Client: The target is a PPC domain-containing protein from Candidatus Terrybacteria.

Target sequence: MHVISRYGDTMLLRLVRGEELVETLTAFCGREGISAGWIEGIGAGDRIEISYYDVEKRRYMPTVIEEEFELLNLLGNVALKEEKPFLHLHATAGKKDLSAMGGHLHSLRIAGTGEIRLTKLPGELRRSLDDETGLWLLCPTED

Starting minibinder: QDMLEFDDPEEQGAFAREARQVLFRYAEENPDTELGRNNQAIGDIQTYEDMREFLAEHPEARAYVERYFRENGR

This is the structural model for those sequences.
């Protein structure tokens, strides 16, 4: 991974072929001490693991797709979960036939490139377990 | 050396990704367990290090993963 530029609270990052997007960005946030931020990007991949989350069943319903695709959008944030940086990301993959599919992102292997804008947010973001949904939701900071 | 421990970063990443799929299957097959009732903790594993910590905390799931890799590690 390369840091292409840094200006203000924004960093432009480039992921290279073979890198796993979620793990690479999570590790980067850890090294940089980033515990509150917004993430967006585009690129191309060749393996993506995504889920639909069924709130009624409280379950991820995962799917793995092993083929080349355009990463049409990547959106999400970084917050603290149990004192560790945690990335909550959704992605949309455009397939060769121009159909699209997307969901909650677990992993994505970069094929061509990944071009990511990471914006640090002021203050601290935290997640806590929500009994109603079974998800770790963003909560207000305690000041 | 632990059969689920890897020194090479590429192997670490591949293991973590495949192990997550195996763990999702474990949760589906064991609906009356904590992981079967809520598989969110499996979906939240983001790094090889997280996977190692998760497996250390869930010995029955770890055993299931070990069996899978033993049977499919030819």
């Amino acid at each position: 991974m390369h840091v292409i530029s840094r200006y203000g609270d924004t960093m432009l990052l480039r992921l290279v072929r073979g890198e796993e997007l979620v793990e690479t960005l999570t590790a980067f946030c850890g090294r940089e001490g980033i515990s509150a931020g917004w993430i967006e990007g585009i690129g191309a991949g060749d393996r993506i693991e995504i889920s639909y989350y069924d709130v009624e069943k409280r379950r991820y319903m995962p799917t793995v797709i092993e083929e080349e695709f355009e990463l049409l959008n990547l959106l999400g944030n970084v917050a603290l979960k149990e004192e560790k940086p945690f990335l909550h990301l959704h992605a949309t993959a455009g397939k060769k036939d121009l159909s699209a599919m997307g969901g909650h992102l677990h992993s994505l292997r970069i094929a061509g490139t990944g071009e990511i804008r990471l914006t640090k947010l002021p203050g601290e973001l935290r997640r806590s377990l929500d009994d109603e949904t079974g998800l770790w939701l963003l909560c207000p900071t305690e000041d | 050396q632990d059969m689920l421990e890897f020194d090479d970063p590429e192997e670490q990443g591949a293991f973590a990704r495949e192990a997550r799929q195996v763990l999702f299957r474990y949760a589906e097959e064991n609906p009356d367990t904590e992981l079967g009732r809520n598989n969110q903790a499996i979906g939240d594993i983001q790094t090889y290090e997280d996977m190692r910590e998760f497996l250390a905390e869930h010995p029955e799931a770890r055993a299931y993963v070990e069996r899978y890799f033993r049977e499919n590690g030819r």

Consultant: Every structure and binding outcome here is a computed prediction, and none comes from measurement.

Client: The first trial is D50S. How does it fare?

Consultant: The calculation sees essentially no change, so the starting design remains the running best. Asp50, in the binder's third helix, only grazes the target's Lys84, and serine makes no steady contact. There seems to be little to lose.

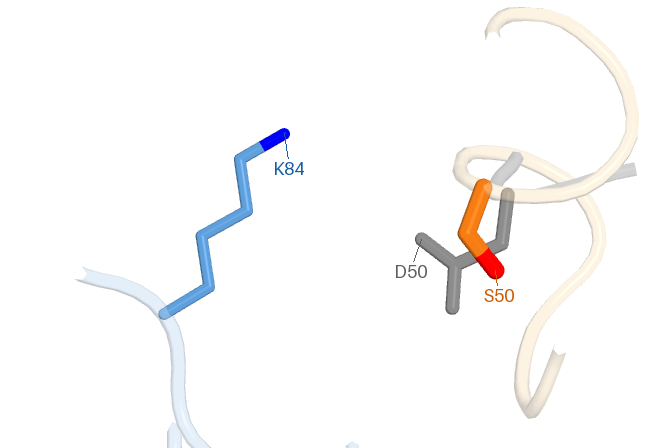
D50S beside target Lys84, with the old side chain gray, the new one orange and target residues blue. Here and below, any dashes link polar atoms that lie close in one sampled model; the description keeps to bonds found in a majority of the models.

Client: What about R17E with N39R?

Consultant: The pair is strongly disfavored by the calculation and is dropped. Arg17, in the binder's first helix, lies against the target's Glu20 and Ser107. Asn39, in the second helix, rests on target Arg59 and Tyr60 and hydrogen-bonds to the Tyr60 backbone. The variant has no reliable docking, but Glu17 near Glu20 and Arg39 near Arg59 could each bring repulsion.

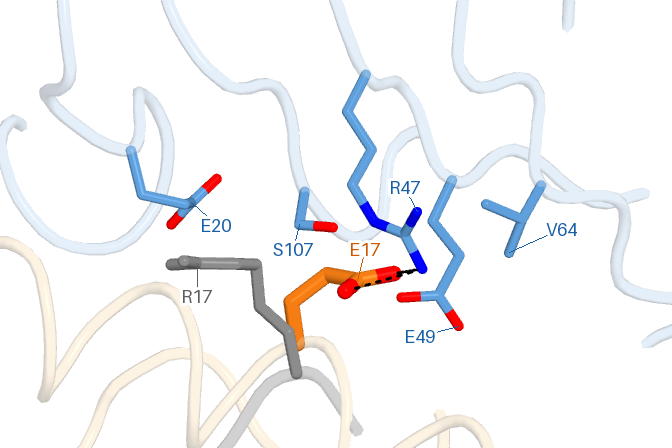
R17E with target Glu20, Arg47 and Ser107.

Client: And F24E, N39F and Y48G together?

Consultant: A large predicted loss, so none is kept. The binder gives up Phe24's ring against target Tyr60 and Pro62, and the Asn39 amide. Tyr48 bonds to target Glu23 through its backbone, which glycine retains, though glycine may loosen the third helix. With no trustworthy placement for the variant, the cause stays open.

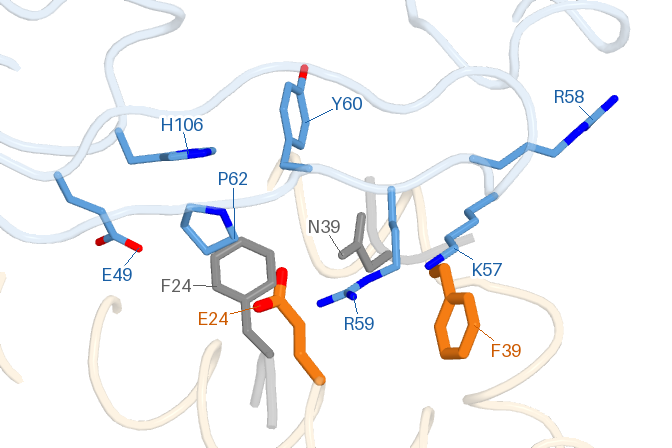
N39F and F24E with target Arg59, Tyr60 and Pro62.

Client: What does R17Q do?

Consultant: It is predicted to improve binding and becomes the running best. Arg17 sits close to the target's positively charged Arg47 and Arg109. Neutral glutamine loses the Ser107 contact but still touches Glu20, so relief from repulsion is the likely benefit.

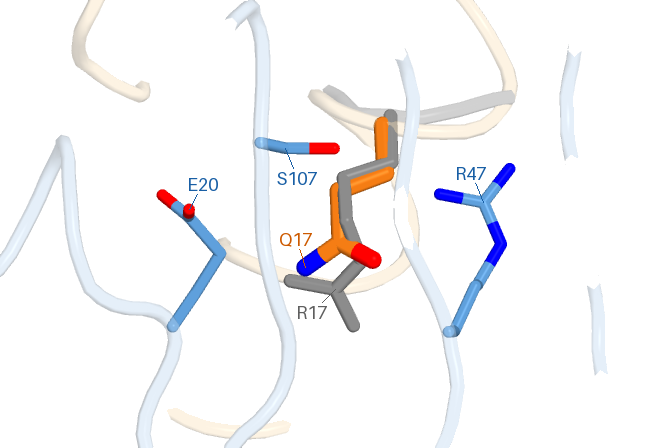
R17Q with target Glu20, Arg47 and Ser107.

Client: Next, Q17R with D44F?

Consultant: That is far inferior by the score, and Gln17 and Asp44 stay. Arginine forms a salt bridge with target Glu23 but again approaches Arg47. In the binder's second helix, Phe44 trades aspartate's salt bridge to target Lys81 for nonpolar contact with Leu135 and Trp136, still touching Phe86. Hydrogen bonds from binder Gly43 to target His106 and binder Gln46 to target Thr26 also disappear. Both mutations may contribute.

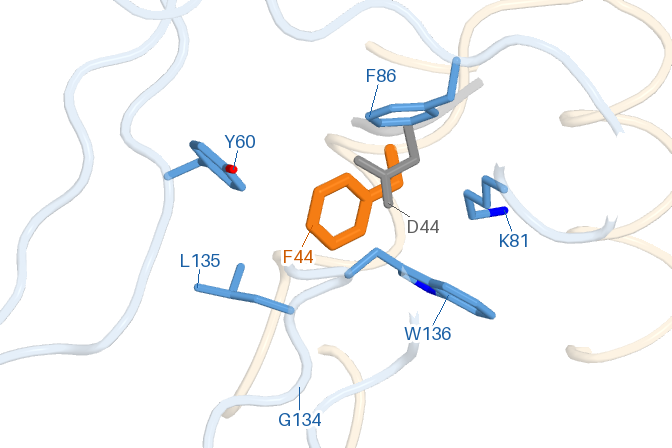
D44F with target Lys81, Phe86, Leu135 and Trp136.

Client: How about T47F?

Consultant: It is predicted to be very damaging and is discarded. Thr47, in the loop before the binder's third helix, touches target Glu23 and Thr26. Phenylalanine keeps both and reaches Ala27, while binder Asp50 gains a salt bridge to target Lys84. These contacts don't explain the loss; perhaps a bulky ring suits this polar spot poorly.

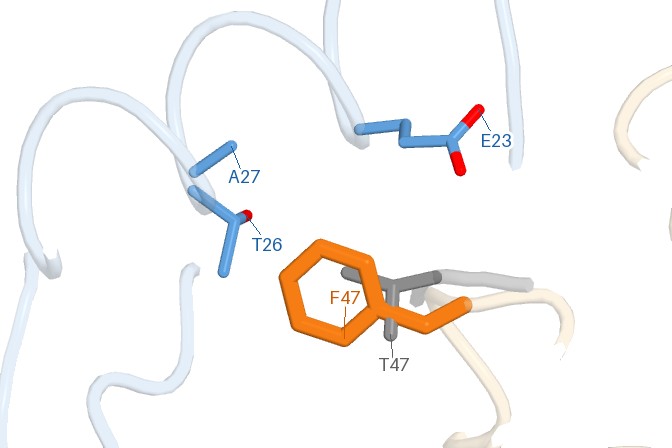
T47F with target Glu23, Thr26 and Ala27.

Client: What happens with G13Q and Q21R?

Consultant: A predicted gain, and both enter the running best. In the first helix, Gly13 scarcely reaches target Glu23, whereas glutamine lies against it and hydrogen-bonds to the target's Thr24 and Glu20 backbone. Arg21 keeps contact with target Val64, but loses glutamine's hydrogen bond to Glu49 and nears the like-charged Arg47. Binder Glu18 now pairs with that arginine, and binder Phe24 meets Glu49. Gln13 looks helpful, but the two mutations cannot be credited separately.

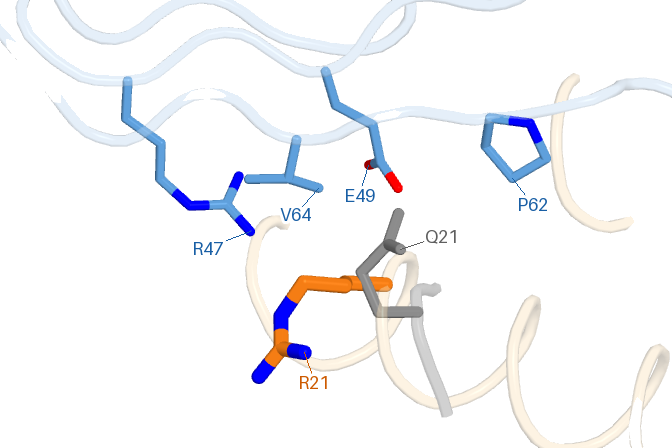
Q21R with target Arg47, Glu49 and Val64.

Client: Now Q13Y, R20T and Q46Y?

Consultant: The calculation heavily disfavors them, and they are set aside. The variant finds no dependable pose, so I can only say what is replaced. Besides Gln13's hydrogen bonds, there is binder Arg20's salt bridge to target Glu49 and its bond to the His106 backbone. Gln46, in the binder's loop, nestles against target Val22, Phe86 and Leu87, bonding to Thr26 and the Leu87 backbone. Any of these could matter.

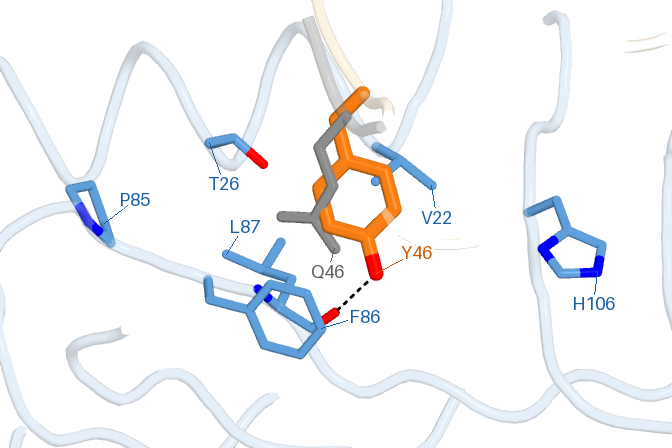
Q46Y with target Val22, Thr26, Phe86 and Leu87.

Client: What of Q13G, Q17R and F54L?

Consultant: Together they are predicted to impair binding greatly, so the running best stands. Glycine forfeits Gln13's hydrogen bonds, and binder Glu18 loses its salt bridge to target Arg47. Arg17 pairs with target Glu23, apparently without compensating. Binder position 54, in the third helix, has no steady target contact either way, so its share is unclear.

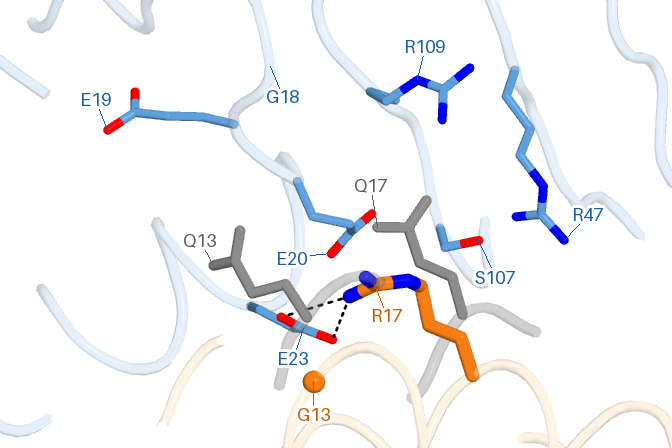
Q17R and Q13G with target Glu20, Glu23 and Arg47.

Client: And R20Q, F24W and Y48H?

Consultant: They are inferior by the score and are not adopted. Binder Gln20 hardly reaches target Glu49 and His106, losing arginine's salt bridge and hydrogen bond. Trp24 keeps the ring's contacts and adds a hydrogen bond to Glu49, and His48 preserves the backbone bond to target Glu23. Losing Arg20 is the likeliest cost, although the binder's Glu18 also parts from target Arg47.

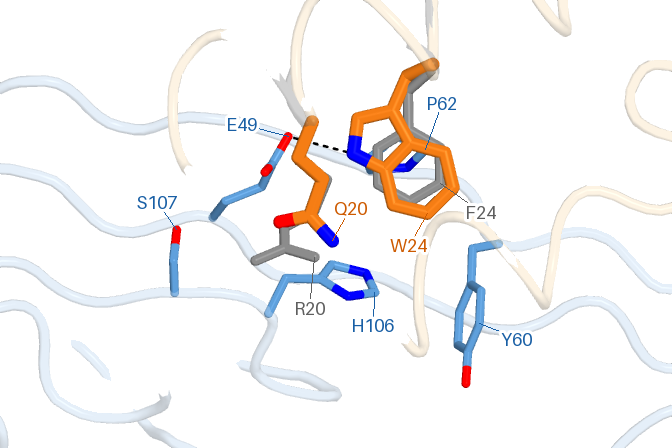
F24W and R20Q with target Glu49, Tyr60, Pro62 and His106.

Client: How do T47S and E53R fare?

Consultant: They are predicted to be tolerated, with no clear gain, and the running best is unchanged. Binder Ser47 still touches target Glu23 but leaves Thr26. In the third helix, Arg53 turns a salt bridge with target Lys84 into a meeting of like charges, suggesting that bridge is dispensable. Binder Arg21 also pairs with target Glu66, which might offset a cost.

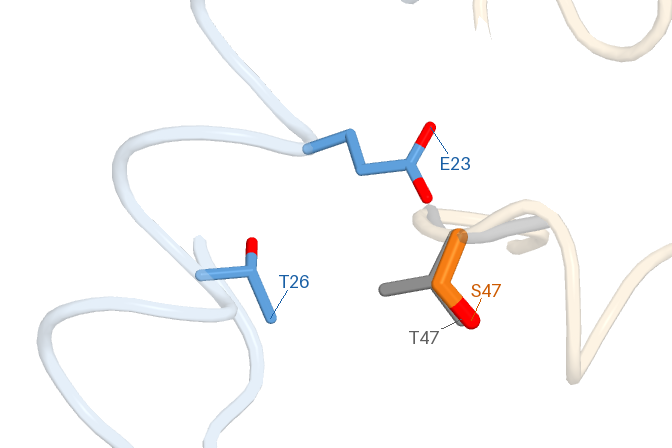
T47S with target Glu23 and Thr26.

Client: What about F24V, R37D and N39Q?

Consultant: The predicted loss is large, and all are left behind. Valine loses the contacts that binder Phe24 makes with target Glu49, Tyr60, Pro62 and His106. Gln39 keeps its bond to the Tyr60 backbone but no longer rests against that residue. Asp37 loses only glancing contact between the binder's loop and target Lys57, Arg58 and Arg59. I suspect reduced packing around Tyr60 most.

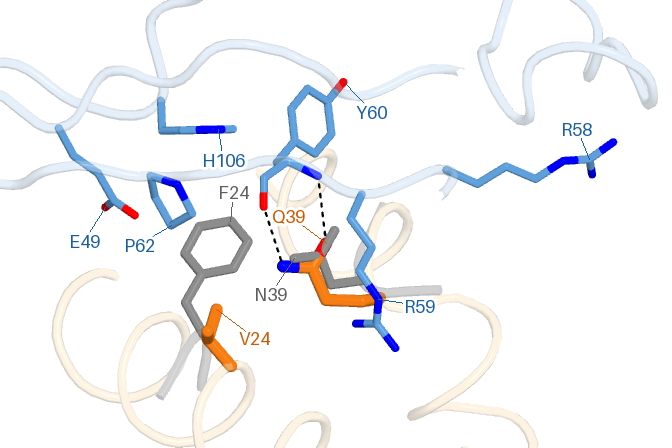
N39Q and F24V with target Arg59, Tyr60, Pro62 and His106.

Client: Then Q17R, F24Y and Y48E?

Consultant: This set scores as far inferior and is not kept. Arg17 again faces target Arg47 and Arg109. Tyr24 holds target Tyr60 and Pro62 but loses Glu49 and His106, and Glu48 keeps its backbone bond while placing negative charge beside target Glu23. Binder Gln13 loses its hydrogen bonds too, so several costs may add up.

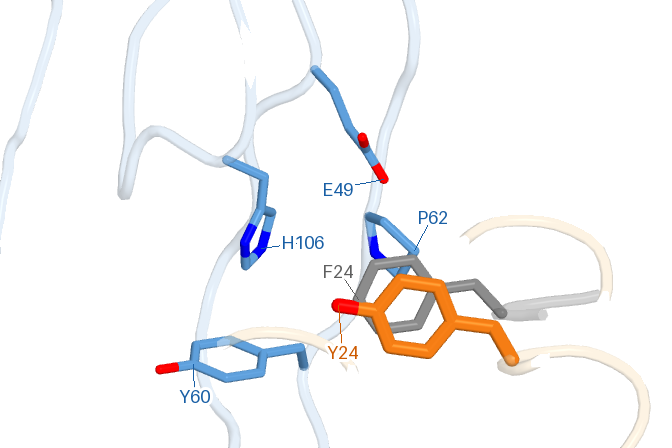
F24Y with target Glu49, Tyr60, Pro62 and His106.

Client: What do E18R, G36Q and D44Y give?

Consultant: They are predicted to be highly damaging, so the running best holds. The binder loses the salt bridges from Glu18 to target Arg47 and from Asp44 to target Lys81. Gln36, in a loop, bonds to the target's Lys57 backbone, and Tyr44 lies among target Tyr60, Phe86 and Trp136. As with Phe44, binder Gly43 loses its bond to target His106, hinting that a ring at 44 displaces the neighboring backbone.

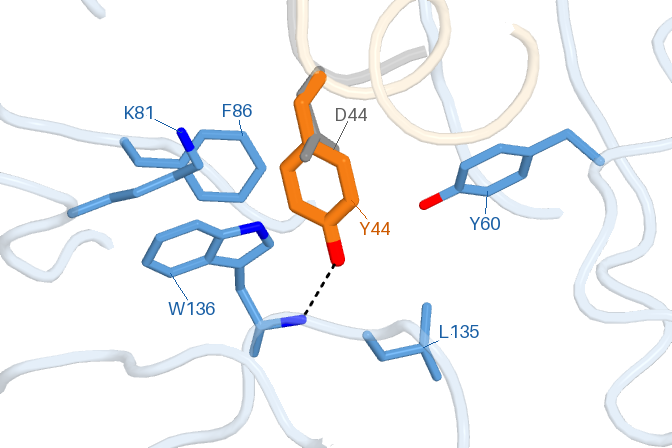
D44Y with target Tyr60, Lys81, Phe86 and Trp136.

Client: And T47S, E53R and F54L?

Consultant: This combination is favored by the calculation, and all of it joins the running best. Ser47 again touches target Glu23, Arg53 sits near target Lys84, and binder Gln46 gains packing against target Thr26. The first two mutations were neutral as a pair, which points to Leu54 in this setting. It has no steady target contact, so it may act through the binder's own packing.

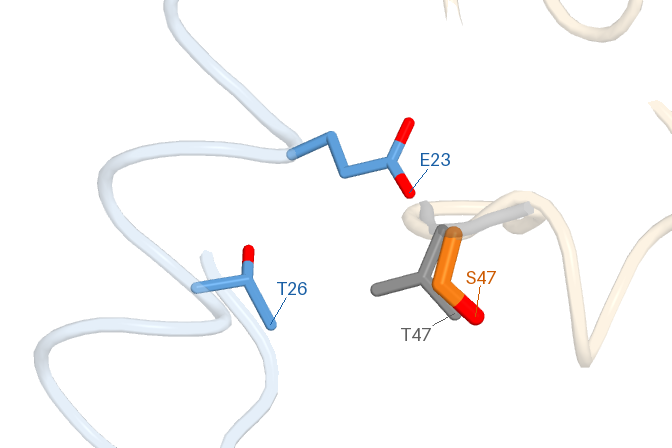
T47S with target Glu23 and Thr26.

Client: How about R37D, Q40L and D50W?

Consultant: A steep predicted loss, and none carries forward. In the running best, Gln40 in the second helix rests on target Tyr60 and hydrogen-bonds to the Gly134 backbone, a bond leucine's side chain cannot make. Binder Asp50 pairs with target Lys84, while binder Arg37 only brushes the target. The variant's placement is too uncertain to single out a cause.

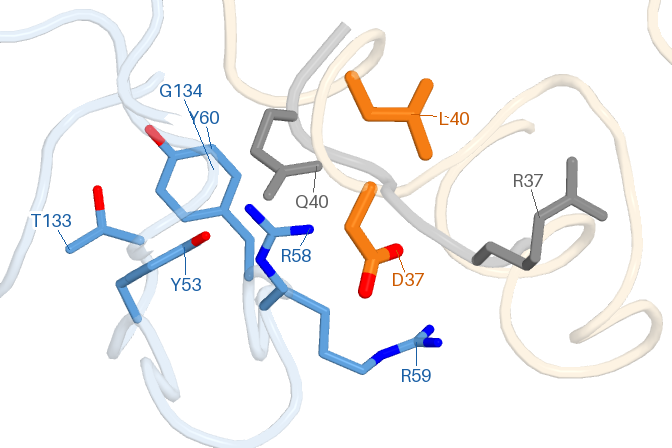
Q40L and R37D, overlaid on the earlier design's pose, with target Arg58, Tyr60 and Gly134.

Client: What about E28D with R53I?

Consultant: The score is about level, so neither is taken up. In the binder's first helix, Asp28 turns a faint contact with target Arg59 into a salt bridge. Ile53 removes the like charge near target Lys84 and makes no steady contact. Both sound helpful, but such peripheral charges may count for little.

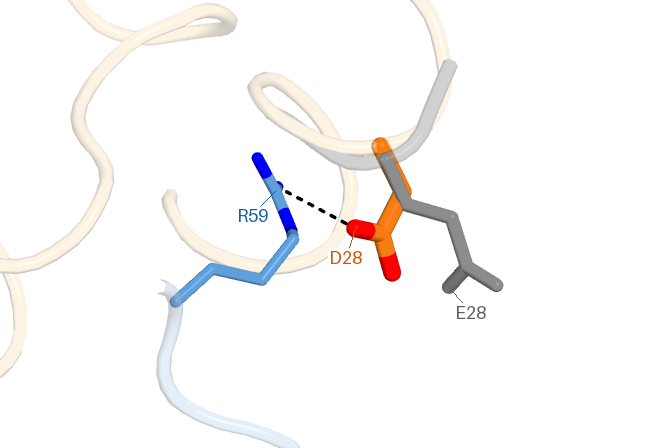
E28D with target Arg59.

Client: And D50T?

Consultant: It is predicted to be neutral, and Asp50 stays. Threonine loses the salt bridge to target Lys84, while binder Gln17 gains a backbone hydrogen bond to target Arg47. As with serine, the result suggests that position 50 does not need a charge.

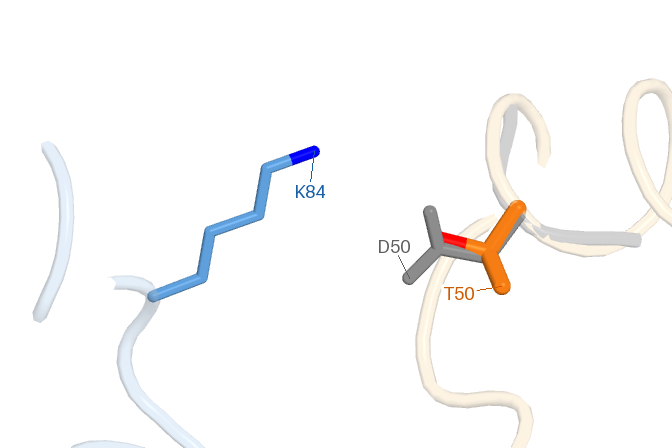
D50T with target Lys84.

Client: Which design is best overall?

Consultant: The one carrying G13Q, R17Q, Q21R, T47S, E53R and F54L. It is far superior to the start by the score, with a confidently predicted interface.

Final sequence: QDMLEFDDPEEQQAFAQEARRVLFRYAEENPDTELGRNNQAIGDIQSYEDMRRLLAEHPEARAYVERYFRENGR

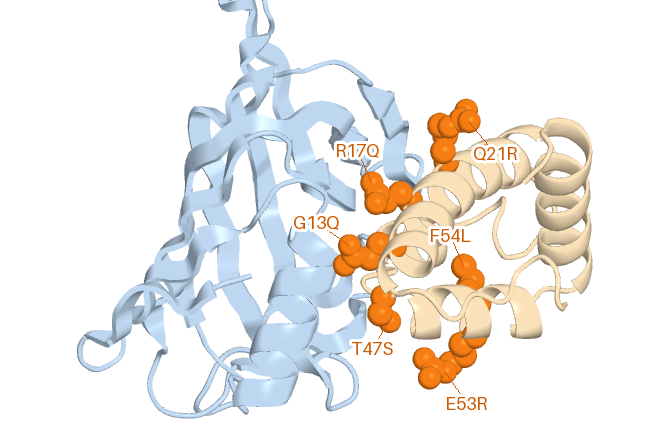
The final complex, with the target pale blue, the binder pale orange and side chains that differ from the start as orange spheres.

Client: What does this target want from a binder?

Consultant: On the binder's first helix, the predictions favor neutral glutamine over arginine at 17, near the target's arginines, and Gln13, bonding to target Glu20 and Thr24, together with Arg21. They also favor keeping Glu18 against target Arg47, Arg20 against Glu49 and His106, and Phe24's ring on Tyr60 and Pro62.

Further along, the favored designs keep the amides of Asn39 and Gln40 at target Tyr60, Gly43's backbone bond to His106, Asp44's charge at Lys81, and Gln46's hydrogen bonds to Thr26 and Leu87. Most of these were changed only in combination, and Gly43 never, so their individual weights are uncertain.

The predictions favor a small polar residue at binder position 47 and, alongside Ser47 and Arg53, leucine at 54. Salt bridges to target Lys84 appear optional. They argue against phenylalanine at 47 and, less directly, against rings at 44 or shorter side chains at 20 and 24.